# Fitting a minibinder to the helices and strand edge of prefoldin subunit 2

This site on fungal prefoldin subunit 2 posed a mixed chemical problem. Its helices carried leucines and valines interspersed with glutamates and lysines, while a neighbouring strand exposed backbone groups for hydrogen bonding. A binder had to cover the greasy surface while accommodating the polar groups around it.

Target sequence: MSSSSGSTSKAAAASSARPSDQELTQTYNTMKSELSQLAQKIGELETEADEHTLVIDTLTPLDPDRKCFRLVGGVLVERTVKEVLPALKTNQEGIKTVTLQLVQKYKSKEDEFNAFQRKYNIQVRQ

Starting binder: GETPAEIVQRPFRRQIEGRARRKREIAEAEREAETSSVGLFRLPLLRQIEAVFEGMPRVLLPPQ

The 64-residue binder laid two helices and a short strand against this surface. All structures and binding outcomes here were computer predictions, not measurements. Each mutant was compared with the baseline, the best design up to that point.

## R58L

Binder Arg58, in the strand, packed against target Leu71 and formed a backbone hydrogen bond with it. The mutant came out ahead in the prediction and became the baseline. Leucine kept both interactions, so the contacts did not explain the gain, although a nonpolar side chain plausibly suited Leu71 better.

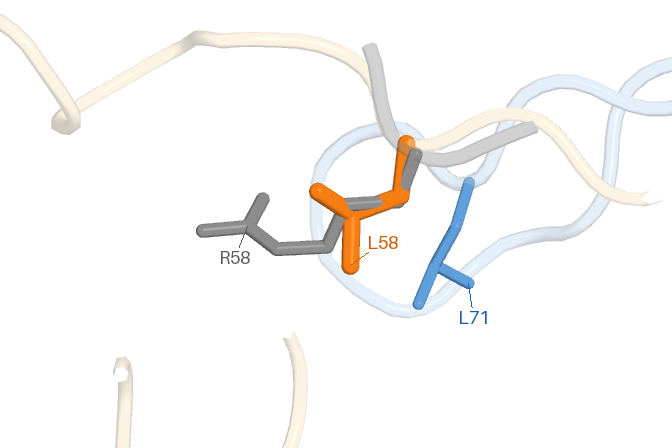
R58L beside target Leu71, with the old side chain gray, the new one orange and target residues blue. The close-ups each come from a single predicted structure, whose polar contacts are dashed; only those that persist from model to model count as bonds in the text.

## F12I, E25K and M56Y

In the binder's first helix, Phe12 touched target Leu71 and Glu25 formed a salt bridge with target Lys41; loop residue Met56 lay against target Asn91 and Ile95. The mutant fell far behind in the prediction. No reliable binding arrangement emerged. Lys25 might have repelled target Lys41, but the changes could not be separated.

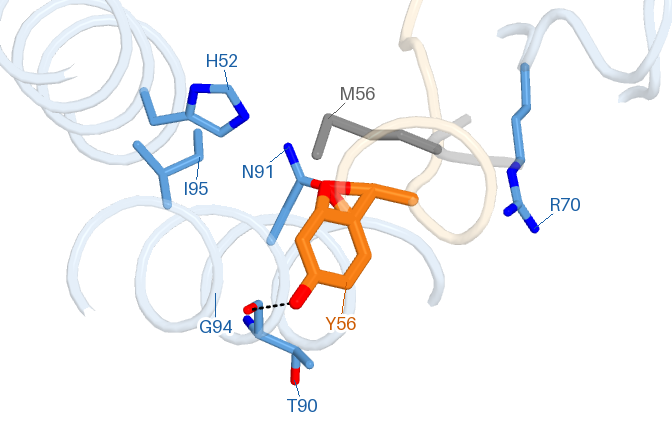
M56Y near target His52, Arg70, Asn91 and Ile95.

## V8A

Binder Val8, in the first helix, rested on target Thr58. With alanine there, the modelled interface deteriorated sharply. Ala8 made no lasting contact, suggesting that a methyl group was too short to support this end of the helix.

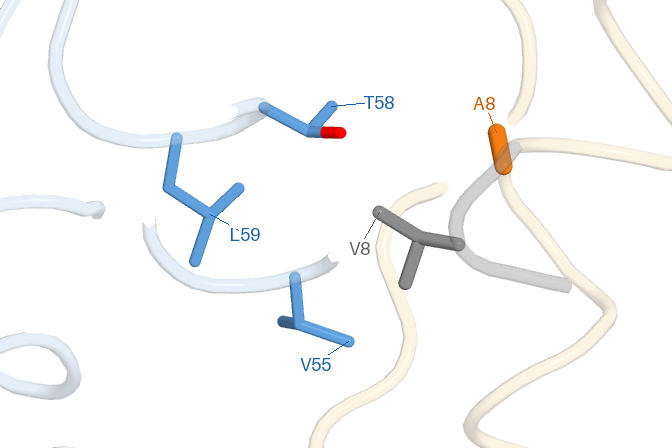
V8A beside target Val55, Thr58 and Leu59.

## R42Y and L61Q

Arg42, in the binder's second helix, grazed target Gln37, while Leu61, just past the strand, nestled among target Leu59, Leu62, Arg66 and Cys68. This pair came out far behind in the prediction. Tyr42 hydrogen-bonded to the backbone of target Gln37, but Gln61 only brushed target Phe69, and the binder shifted. Losing the leucine's nonpolar packing was the likelier cause.

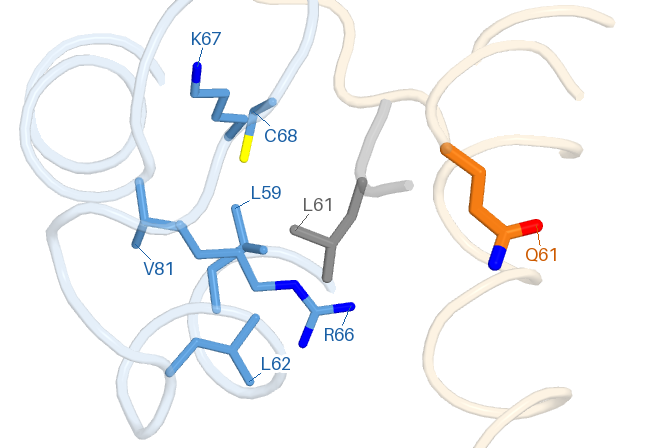
L61Q among target Leu59, Leu62, Arg66 and Cys68.

## F41N, Q48V and V59Y

On the binder's second helix, Phe41 covered target Glu34, Gln37 and Leu38, and Gln48 touched target Val98 and hydrogen-bonded to Gln101 and Lys105. Strand residue Val59 met target Val84 and Leu88. The modelled interface deteriorated. Tyr59 added target Arg70 to its contacts, but Asn41 made only a hydrogen bond to Glu34, and Val48 scarcely reached Val98. The second helix's lost contacts probably outweighed the additions.

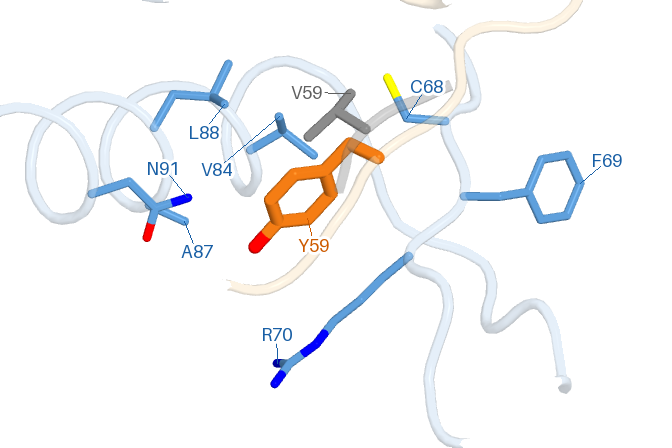
V59Y near target Arg70, Val84 and Leu88.

## R19K, I49Y and V59I

Binder Arg19 skimmed target Leu71, Val59 met Val84 and Leu88, and Ile49, in the second helix, sat among target Lys41, Leu45 and Leu102. The prediction put this mutant far behind. It had no dependable placement to inspect, though tyrosine may have been too bulky for the space around position 49.

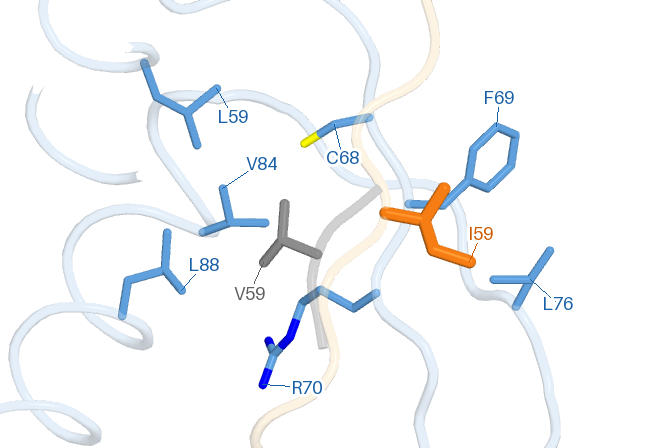
V59I laid onto the earlier design's pose, near target Arg70, Val84 and Leu88.

## P11F and V59I

Binder Pro11, in the first helix, touched only target Val55, and Val59 again lay on Val84 and Leu88. The modelled interface improved, and both changes entered the baseline. Phe11 spread across target Glu51, His52, Val55 and Leu88, while Ile59 contacted Arg70 and Val84. Binder Gln15 also gained a hydrogen bond to target Glu48. The ring probably filled space that proline had left open, though neither change was tested alone.

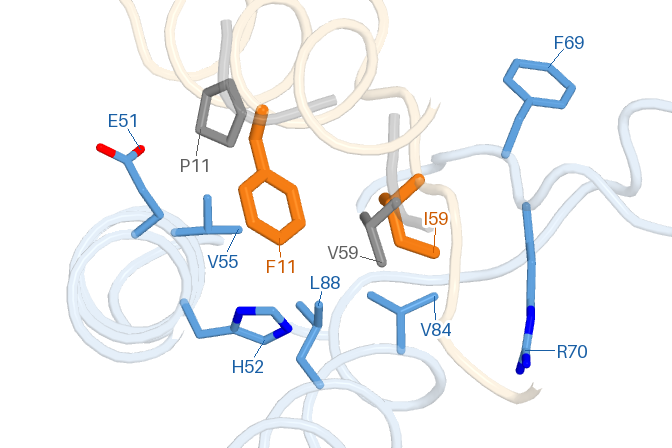
P11F and V59I with target Glu51, His52, Val55, Arg70, Val84 and Leu88.

## L58I

Binder Leu58 held target Leu71 through both side chain and backbone. The prediction was essentially unchanged, so the baseline stood. Isoleucine lost the packing but kept the hydrogen bond, suggesting that strand pairing mattered more than side-chain shape.

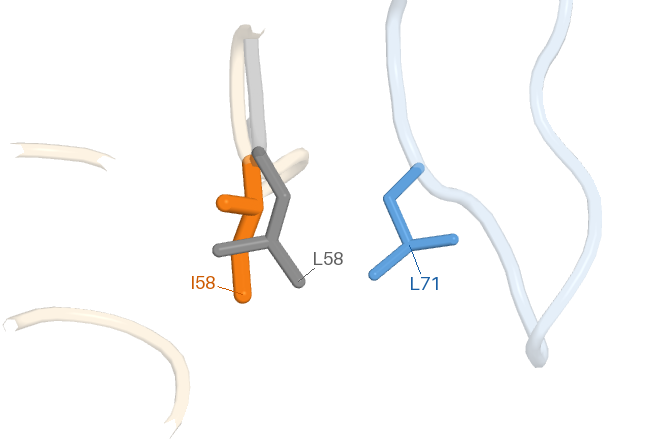
L58I beside target Leu71.

## R14K

Binder Arg14, in the first helix, formed a salt bridge with target Glu51. Lysine came out level in the prediction and was not adopted. It preserved the bridge, so either positive group apparently served.

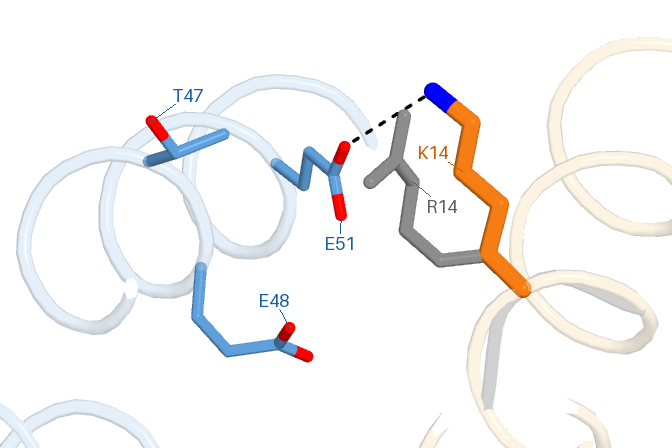
R14K near target Thr47, Glu48 and Glu51.

## F53W, M56F and I59V

Phe53, in the binder's second helix, lay on target Leu45, Glu48 and Ile95; Met56 touched Asn91, and Ile59 met Arg70 and Val84. The mutant came out behind in the prediction. Trp53 retained its partners, Phe56 added target His52 and Leu88, and Val59 exchanged Arg70 for Leu88. These contacts did not explain the decline, although the larger rings may have crowded the site.

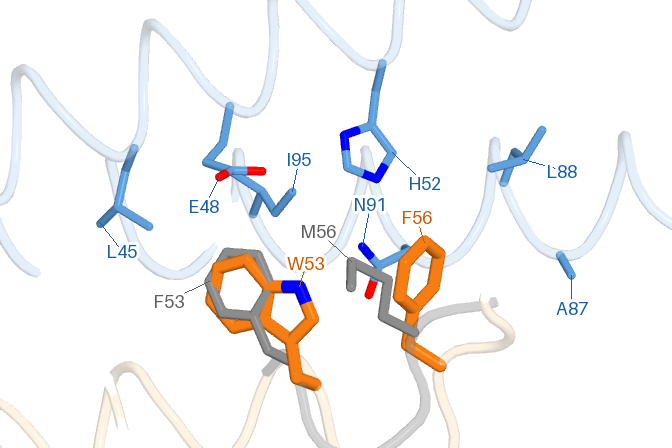
F53W and M56F near target Leu45, Glu48, His52, Leu88, Asn91 and Ile95.

## M56S

Binder Met56 leaned on target Asn91. Serine left the modelled interface about as good as before and was not kept. It merely grazed target Arg70 and Asn91, implying that the methionine had contributed little.

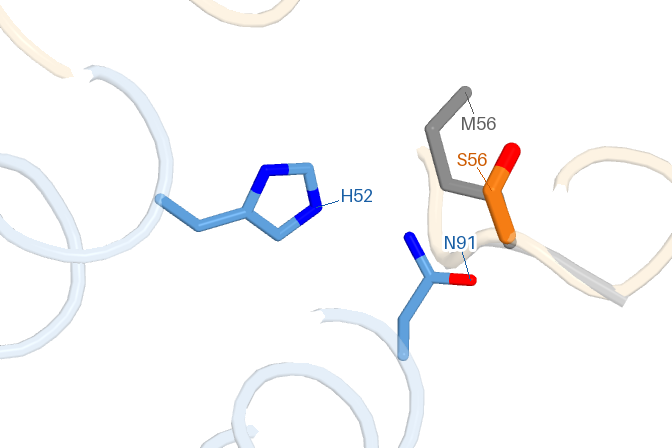
M56S near target His52 and Asn91.

## F53M and L61E

Binder Phe53 covered target Leu45, Glu48 and Ile95, and Leu61 now touched Arg66. A large deterioration of the modelled interface followed. Met53 lost target Leu45, Glu61 found no steady partner even with Arg66 nearby, and the first helix shed contacts. Both polar replacements for Leu61 had thus accompanied large losses, though neither came alone.

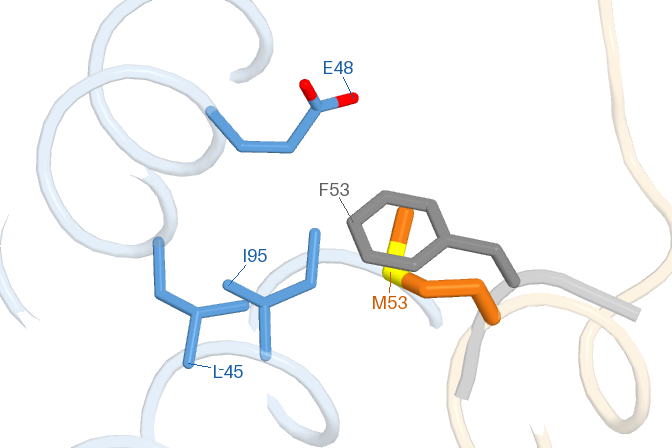
F53M beside target Leu45, Glu48 and Ile95.

## L45F, G55H and L58F

Binder Leu45, in the second helix, packed against target Leu38 and Leu102; loop residue Gly55 brushed Arg70, and Leu58 paired with Leu71. The prediction barely moved, and the baseline stayed. Phe45 added target Lys41, while His55 and Phe58 behaved like their predecessors. These positions seemed to have room for rings without needing them.

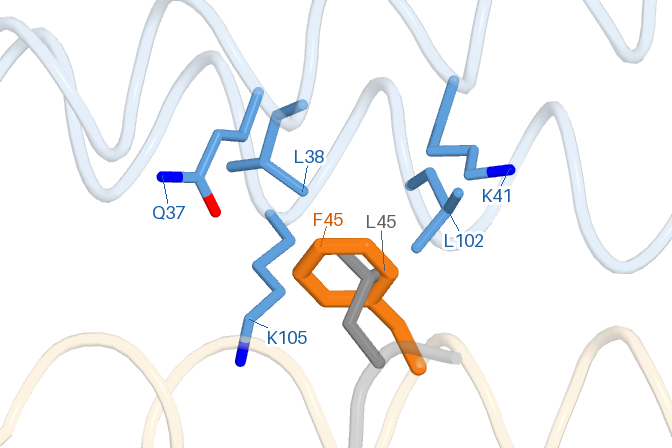
L45F among target Gln37, Leu38, Lys41, Leu102 and Lys105.

## F53K, I59M and L60T

Binder Phe53 lay on target Leu45, Glu48 and Ile95, and Ile59 on Arg70 and Val84. Leu60 touched target Leu76 and paired with the backbone of Phe69. This mutant fell behind in the prediction. Lys53 formed a salt bridge with Glu48 but lost its nonpolar partners, Met59 kept only Val84, and Thr60 kept only the backbone bond. The ion pair apparently could not repay the lost packing.

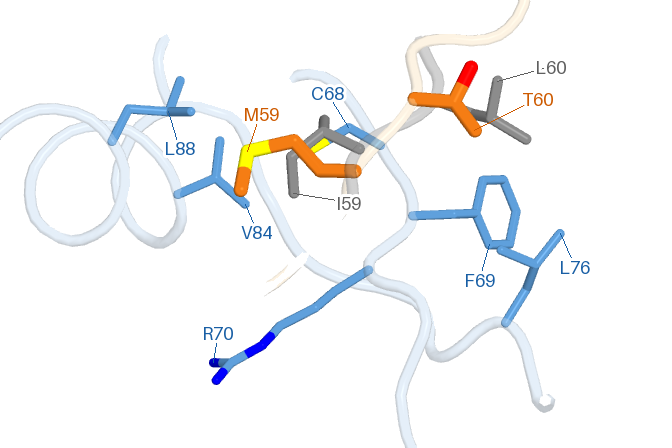
I59M and L60T near target Phe69, Arg70, Leu76 and Val84.

## G55N

Binder Gly55 made only glancing contact with target Arg70. Asparagine came out even in the prediction and was not retained. Its contact was just as faint, consistent with a side chain lying outside the interface.

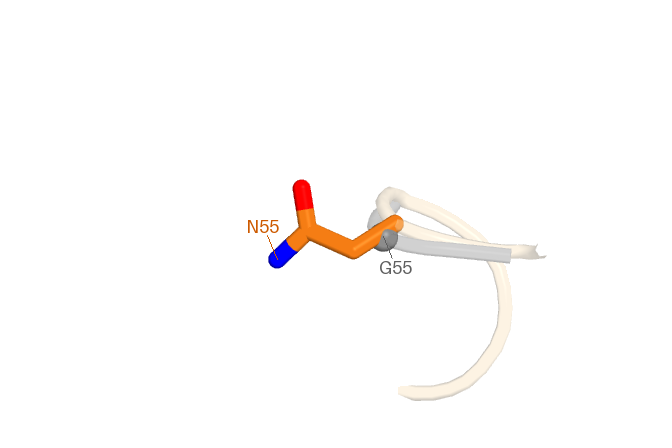
G55N, with no target residue close enough to be drawn.

## P4L, I7W and P62Y

At the start of the binder's first helix, Pro4 touched target Thr58 and Leu62, and Ile7 touched Leu54 and Thr58. In the tail, Pro62 rested on target Phe69 and made a backbone hydrogen bond to Arg66. The modelled interface deteriorated greatly. Leu4 lost Leu62, Trp7 traded Thr58 for Val55, and Tyr62 lost the hydrogen bond. Larger residues may have unseated both ends of the binder.

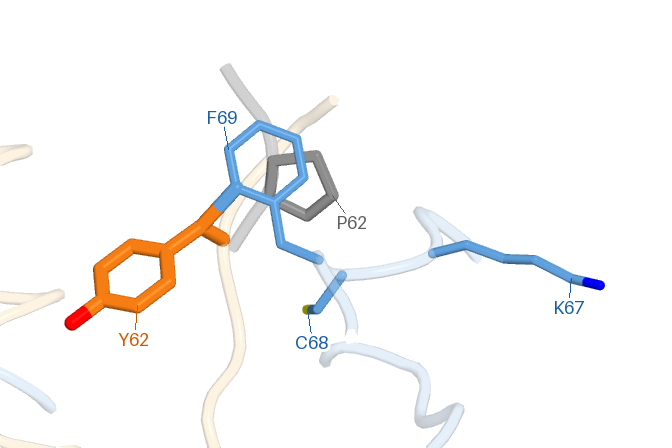
P62Y near target Lys67, Cys68 and Phe69.

## I49V

Binder Ile49 sat among target Lys41, Leu45 and Leu102. Valine made no appreciable difference to the prediction, and isoleucine stayed. Val49 no longer reached Leu102, but the binder's own Leu45 gained target Gln37 and Lys41, perhaps compensating.

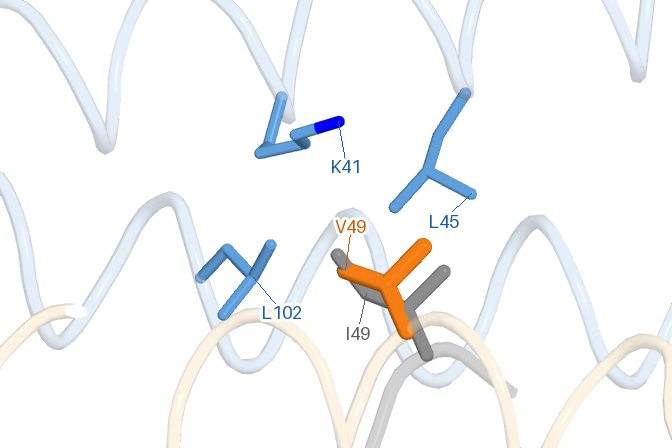
I49V among target Lys41, Leu45 and Leu102.

## Q9E and G55N

Binder Gln9, in the first helix, had no steady partner, and Gly55 skimmed target Arg70. The modelled interface held level, leaving the baseline in place. Neither replacement engaged the target any further, which probably explained the indifference.

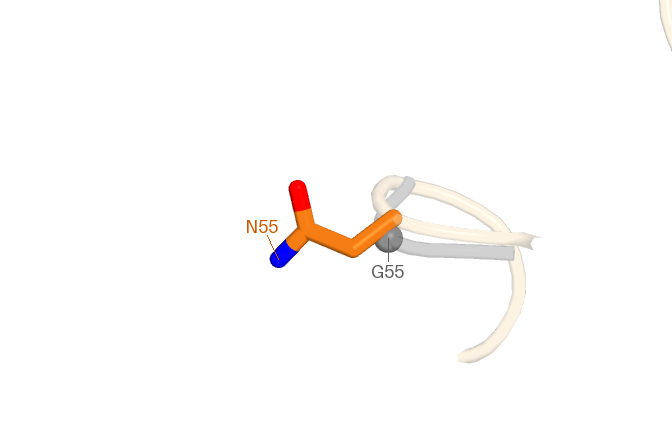
G55N in the double mutant, with no target residue near enough to be drawn.

## P44N, M56S and L58I

Binder Pro44, in the second helix, had no steady target contact; Met56 touched Asn91, and Leu58 paired with Leu71. The mutant came out ahead in the prediction, and all three changes were kept. Asn44 remained unengaged, Ser56 grazed Arg70 and Asn91, and Ile58 held Leu71 by packing and backbone bonding. Elsewhere, binder Val38 reached target Thr30, Arg42 hydrogen-bonded to Gln37, and Phe12 moved from Leu71 to Leu76. Since M56S and L58I had each been neutral, removing a helical proline may have helped, but P44N was never isolated.

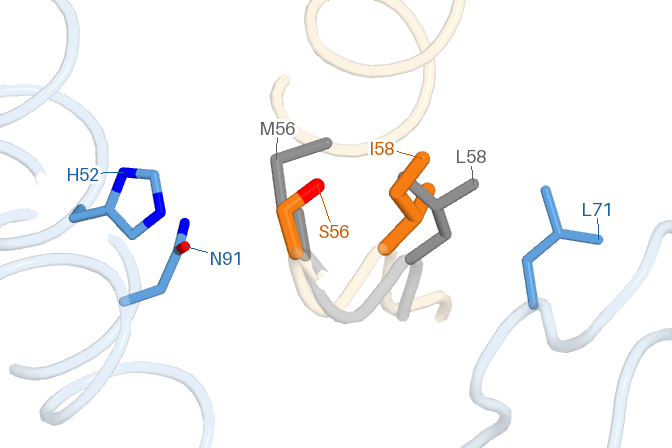
M56S and L58I near target His52, Leu71 and Asn91.

## What this target wants from a binder

That last mutant was the best overall, carrying P11F, P44N, M56S, R58I and V59I. It came out far ahead of the start in the prediction, with a confidently modelled interface.

Final binder: GETPAEIVQRFFRRQIEGRARRKREIAEAEREAETSSVGLFRLNLLRQIEAVFEGSPIILLPPQ

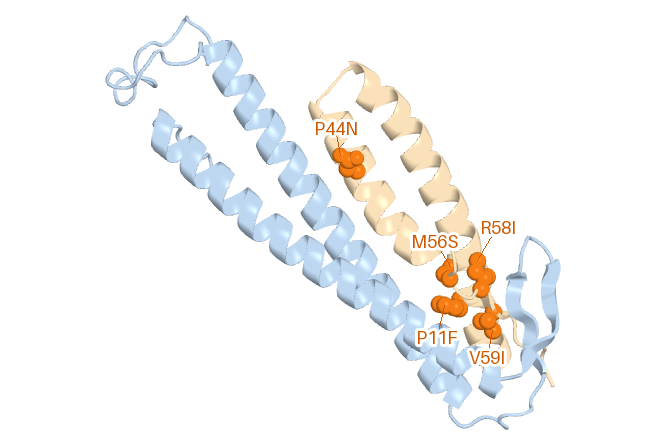
The final complex, with the target pale blue, the binder pale orange and side chains differing from the start as orange spheres.

The predictions favored a binder strand paired through positions 58 and 60 with target Leu71 and Phe69, with nonpolar side chains at 58 and 59, followed by Leu61 and Pro62. On the first helix, they favored Pro4, Ile7 and Val8 near target Thr58, an aromatic ring at 11 over Val55 and Leu88, and a positive charge at 14 facing Glu51. On the second, they favored nonpolar residues at 41, 45, 49, 52 and 53 along target Leu38, Leu45, Ile95, Val98 and Leu102, with binder Gln48 bonding to target Gln101. Binder positions 9 and 55 appeared permissive, and serine sufficed at 56.

The clearest change to avoid was shrinking Val8 to alanine. On the weaker evidence of combined changes, the predictions also disfavored polar residues at 41 or 61, replacing Phe53, reversing the charge at 25, and large rings at 7, 49, 56 or 62.